# Mutations in a minibinder against a DUF2541 family protein from a Flavobacteriales bacterium

Target: MKRQLLLSIVAFSLTMAKAQTMFHVSNVTITEKGETRKGTDVSAEVKGSEGDDRLVMFDQDGLRVKAQVRIRTHDSNRSSVKESAVYATFEIRLKVDGEDDRRTIQKVFYGEQERKTHISEKFTIKKGINVRVITVEFDGRLD

Starting binder: NSLEELLEKFDYEKFKKEGEDKVESDKYILKANKKKNELELYDKKGNQLMKGELDKFNDDIKENLEIFLEEYKEFRKSWDD

All structures and changes in binding described here were computed, not measured.

## K56P and W79Y

With K56P and W79Y present, the binder's predicted hold on the target loosened. Its loop residue Lys56 had made a backbone hydrogen bond to target Tyr110; proline, which has no amide hydrogen, kept only the packing. In binder helix 3, Trp79 had packed against and hydrogen-bonded to target Glu91, whereas tyrosine found no lasting contact.

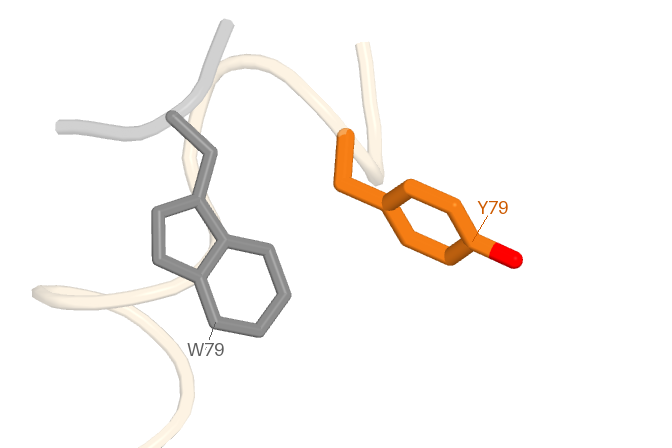
W79Y, with the old binder laid onto the new pose, the old side chain gray and the new orange; target residues, blue elsewhere, are too distant to appear. In every panel, a dashed line is a polar contact in that particular model; the description keeps to bonds found in a majority of the models.

## G52F, F68L, E70V and F75Q

Relative to the parent sequence, these mutations left the predicted association about the same. Phe52, in binder strand 4, added packing on target Gln106. In helix 3, Gln75 gave up the phenylalanine's packing on target Gln68, Arg70, Thr89 and Glu91, while positions 68 and 70 remained marginal. The binder shifted, so gains may have offset losses.

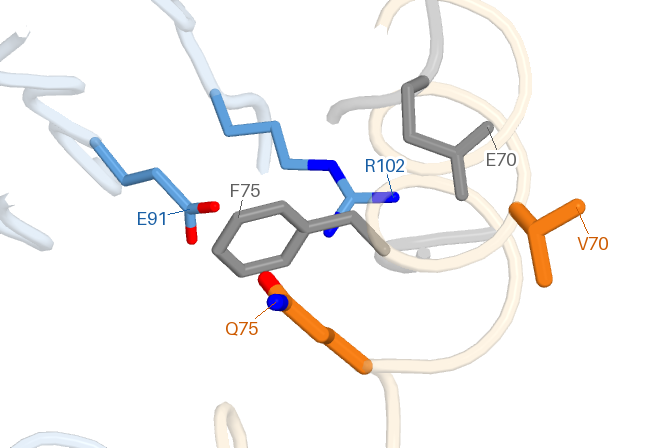
F75Q and E70V with target Glu91 and Arg102, the old binder laid onto the new pose.

## L54I, I67V, E71K and W79K

For this mutant, predicted binding deteriorated sharply. Binder Ile54 gained a loop backbone hydrogen bond to target Tyr110, and Val67 in helix 3 still packed on target Tyr87. However, E71K replaced a salt bridge to target Arg72 with a like-charge pairing, and W79K lost the hold on target Glu91. Both lysines lay near target arginines, making repulsion a plausible cause.

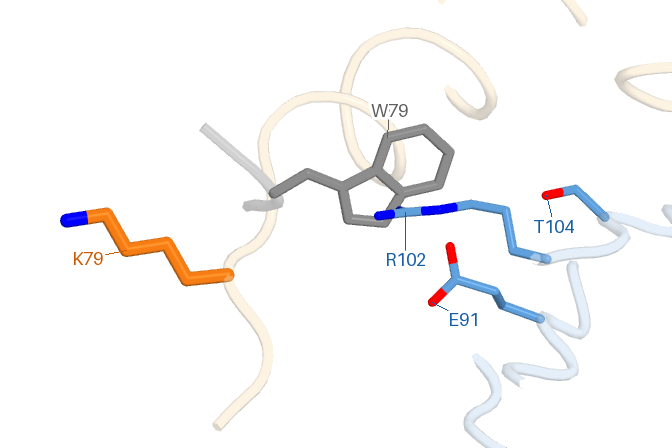
W79K with target Glu91, Arg102 and Thr104.

## D55S and I67L

Under D55S and I67L, modelled binding was much worse. The binder's loop residue Asp55 had formed a salt bridge with target Arg78 and a hydrogen bond with Tyr87, and neutral serine kept neither. Binder Leu67 still packed on Tyr87 and also reached target His74, so the missing carboxylate seemed the likelier cause.

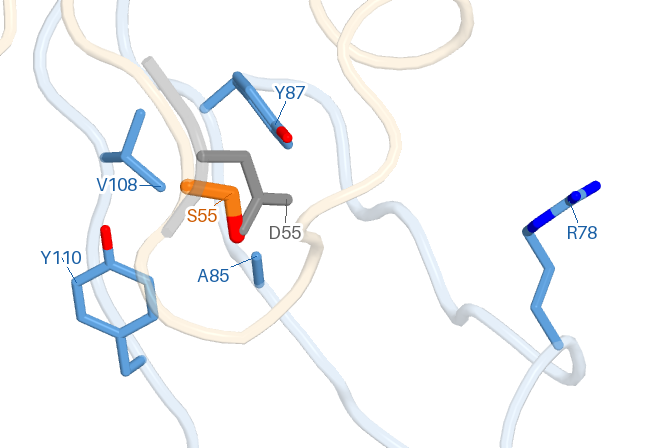
D55S with target Arg78, Ala85, Tyr87, Val108 and Tyr110.

## K56P and W79F

Put simply, K56P and W79F were predicted to make the binder stick less tightly. Binder Phe79 packed on target Gln68 and Glu91 but lacked tryptophan's hydrogen-bond donor. Pro56 again lost the backbone bond to target Tyr110.

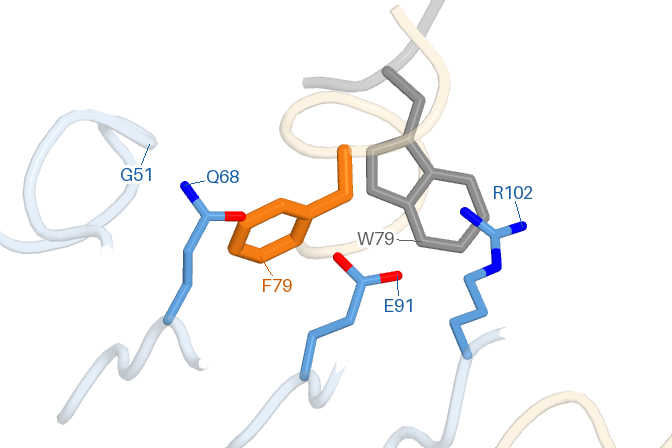
W79F with target Gly51, Gln68, Glu91 and Arg102, the old binder laid onto the new pose.

## M50E, K51L, E63S and E71Y

In simulations, this mutant bound far less favorably than the parent sequence, and no reliable pose emerged. In strand 4, binder Met50 had packed on target Thr104 and Gln106, while Lys51 had formed a salt bridge with Glu121. In helix 3, binder Glu63 and Glu71 had engaged target His74 and Arg72. Losing several complementary side chains at once probably explained the result.

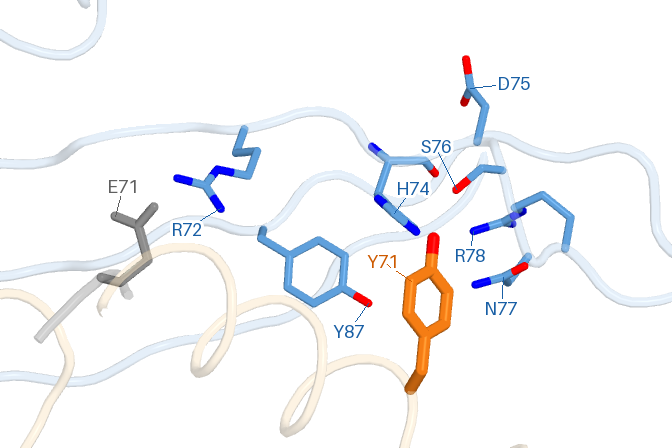
E71Y laid onto the parent's pose, with target Arg72, His74 to Arg78, and Tyr87.

## D59Q and W79Q

With D59Q and W79Q in place, the predicted hold on the target tightened. Binder Asp59, in a loop, had made no stable contact, whereas glutamine packed on target Arg78. Gln79 gave up tryptophan's contacts with target Glu91 and only grazed Arg54 and Arg93. Elsewhere, binder Leu54 gained a backbone hydrogen bond to target Tyr110, and Ile67 packed on target Arg72. These indirect gains may have contributed. Both mutations entered the parent sequence.

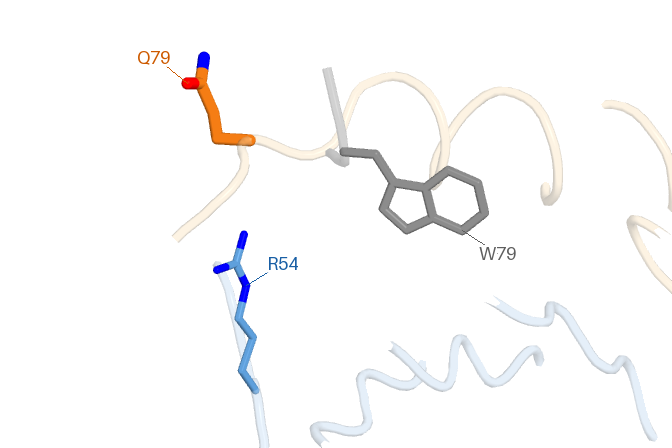
W79Q with target Arg54, the old binder laid onto the new pose.

## N58R and Q79Y

Compared with the new parent sequence, N58R and Q79Y weakened the computed association. In the binder loop, Asn58 had hydrogen-bonded to target His74; arginine bonded to that residue's backbone and to Tyr87. Binder Tyr79 packed on target Arg102. The pose shifted, however, and binder Glu63 lost its hydrogen bonds to target His74 and Asn77, perhaps outweighing the new contacts.

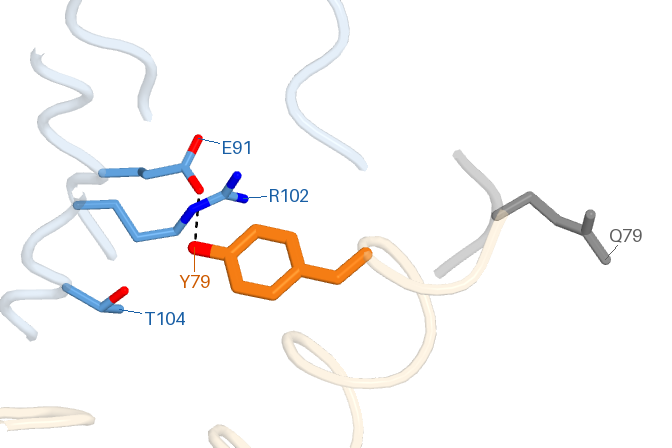
Q79Y with target Glu91, Arg102 and Thr104.

## K56P and D80G

For K56P with D80G, predicted binding fell steeply. Binder positions 54 and 56 both lost their backbone bonds to target Tyr110, and Glu63 lost some of its contacts. Position 80 had no steady target contact in either form, although glycine could have destabilized the end of helix 3. Proline at 56 had now accompanied every setback involving that position, but never as the sole mutation.

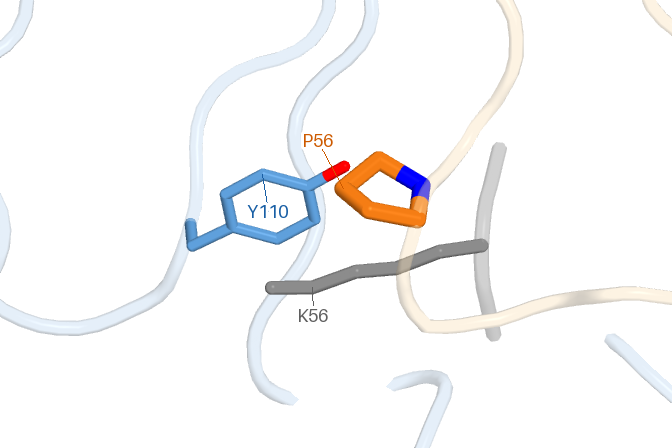
K56P with target Tyr110.

## M50L and F68H

Under M50L and F68H, computed binding was far worse, and the complex could not be modelled with confidence. Branched leucine may have fitted target Thr104 and Gln106 less well than the binder's flexible Met50. Binder Phe68 had only brushed Gln106, so any harm from histidine might have arisen within the binder's fold.

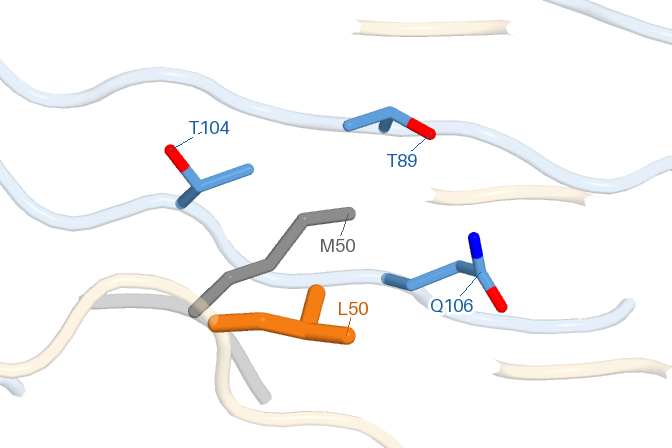
M50L with target Thr89, Thr104 and Gln106.

## Q48N, L49M, K51H and F75K

These mutations were expected to make the binder stick less tightly. Binder positions 48 and 49, leading into strand 4, had little target contact before or after. His51 kept the backbone pairing with target Thr104 and Gln106 but reduced the salt bridge with Glu121 to a hydrogen bond. Binder Lys75 gained a salt bridge to target Glu91 while losing packing on Gln68 and Arg70, apparently an insufficient return.

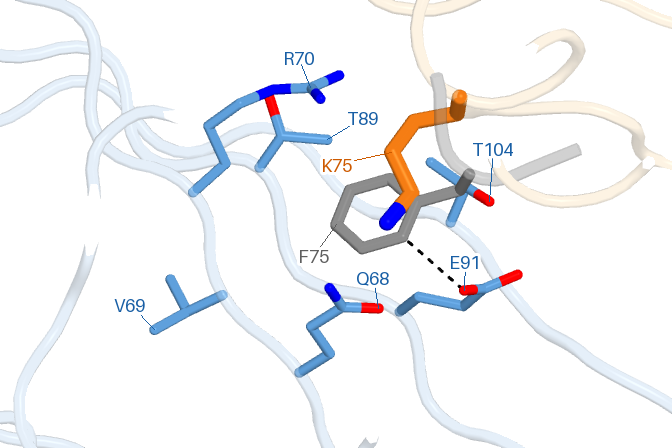
F75K with target Gln68, Val69, Arg70, Thr89, Glu91 and Thr104.

## Q48L, E63D, E74L and F75M

In the modelled complex, this mutant bound more favorably than the parent sequence. Binder Gln48 had hardly reached target Arg103, but leucine packed on it and made a backbone hydrogen bond. Binder Asp63 kept the bond to target His74 and exchanged one to Asn77 for a salt bridge with Arg78. Leu74 still packed on target Arg70, and Met75 preserved the phenylalanine's broad packing. No single mutation could be credited, and all four were carried forward.

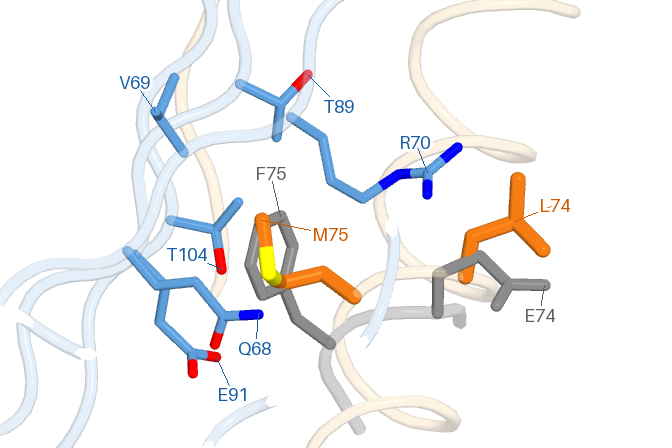
F75M and E74L with target Gln68, Val69, Arg70, Thr89, Glu91 and Thr104.

## E53F and M75N

Once E53F and M75N were present, the predicted hold loosened greatly. Binder Glu53, just past strand 4, had made a salt bridge to target Lys107 and hydrogen bonds to the backbones of Gln106 and Val108; phenylalanine offered only packing. Short, polar Asn75 traded methionine's packing for a hydrogen bond to target Thr104. Both exchanges could have been costly.

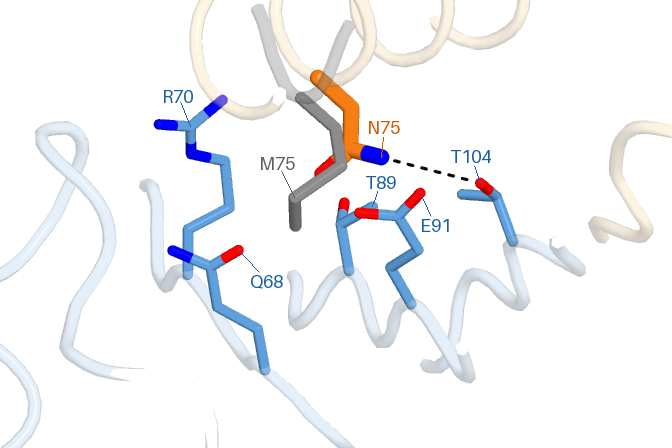
M75N with target Gln68, Arg70, Thr89, Glu91 and Thr104.

## E53H, K56M, D60Q and Q79N

Relative to the parent sequence, these mutations weakened the modelled association. Binder His53 lost the glutamate's polar contacts, Met56 let go of target Tyr110, and loop position 60 remained peripheral. In this parent, Gln79 hydrogen-bonded to target Arg54, Gln68 and Glu91; the shorter asparagine missed Arg54. Binder Asp55 also released target Tyr87, suggesting that the loop had loosened as a whole.

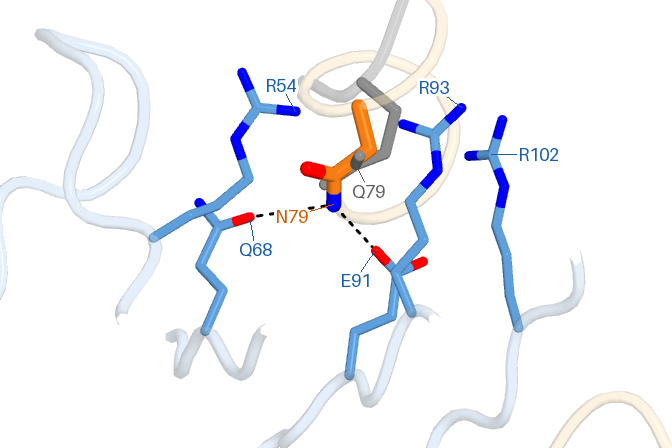
Q79N with target Arg54, Gln68, Glu91, Arg93 and Arg102.

## K51F and M75E

For K51F with M75E, predicted binding deteriorated markedly, leaving no trustworthy pose. Binder Phe51 could not replace lysine's salt bridge to target Glu121. Glu75 put a negative charge where methionine had packed against target Glu91, which may have caused repulsion.

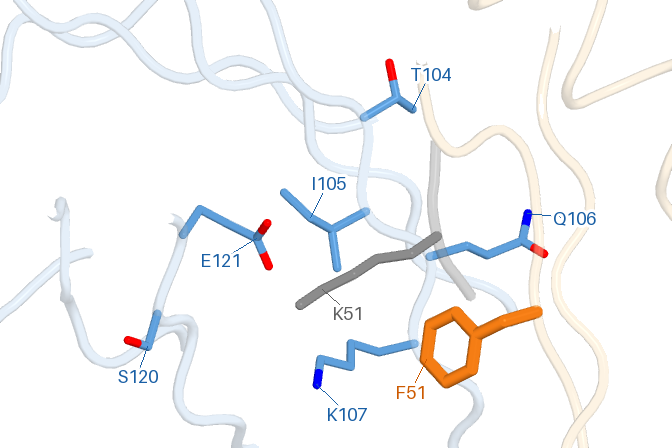
K51F laid onto the parent's pose, with target Thr104 to Lys107, Ser120 and Glu121.

## K51E, D55M, F68W and E71R

Under these mutations, computed binding was much worse, again without a dependable pose. K51E reversed the binder's charge opposite target Glu121, and E71R did so opposite target Arg70 and Arg72. D55M removed the carboxylate that had bonded to target Tyr87, and F68W added bulk at a marginal contact. The charge reversals were the likeliest causes.

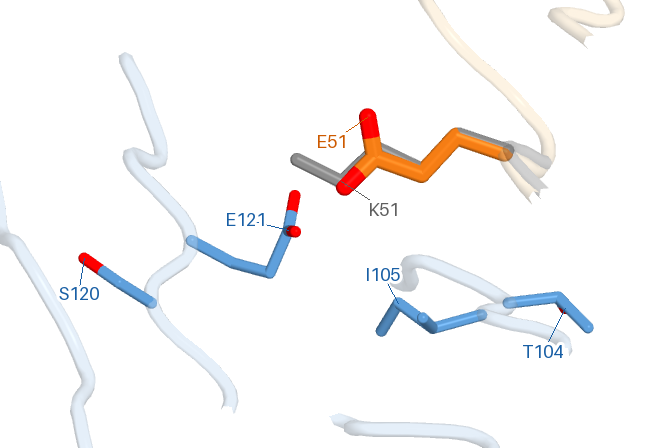
K51E laid onto the parent's pose, with target Thr104, Ile105, Ser120 and Glu121.

## The final design and the target's preferences

The best design carried Q48L, D59Q, E63D, E74L, F75M and W79Q. It was predicted to bind far better than the starting binder, with a confidently modelled interface.

Final binder: NSLEELLEKFDYEKFKKEGEDKVESDKYILKANKKKNELELYDKKGNLLMKGELDKFNQDIKDNLEIFLEEYKLMRKSQDD

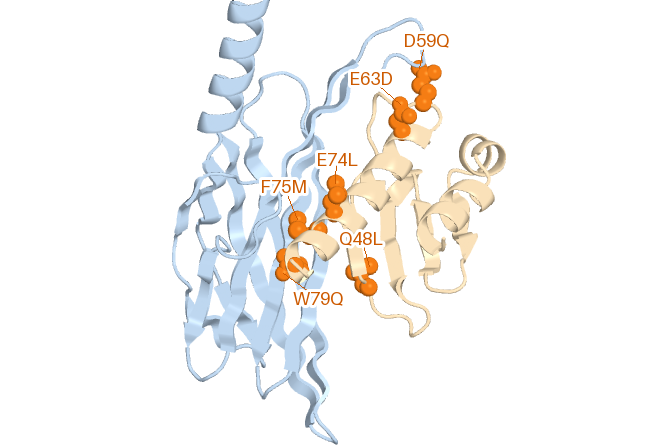
The final complex, with the target pale blue, the binder pale orange and the mutated side chains as orange spheres.

The predictions favored a binder strand paired through its backbone with target Thr104 and Gln106. Along it, binder Leu48 packed on target Arg103, Met50 covered Thr104 and Gln106, and Lys51 supplied a positive charge for Glu121. The following loop fared best with acidic residues at 53 and 55, facing target Lys107 and Tyr87, and with the backbone at 54 and 56 free to bond to Tyr110.

In helix 3, the models favored acidic residues at 63, for target His74 and Arg78, and at 71, for Arg70 and Arg72. Nonpolar side chains suited position 67, over target Tyr87, and 75, over Gln68, Arg70, Thr89 and Glu91, although glutamine at 75 was tolerated in a shifted pose. Glutamine at 79 bridged target Arg54, Gln68 and Glu91.

The predictions argued against proline at binder position 56, replacing Met50, and removing or reversing the charges at 51, 53, 55 and 71. Because every mutant combined several mutations, these preferences remained inferences.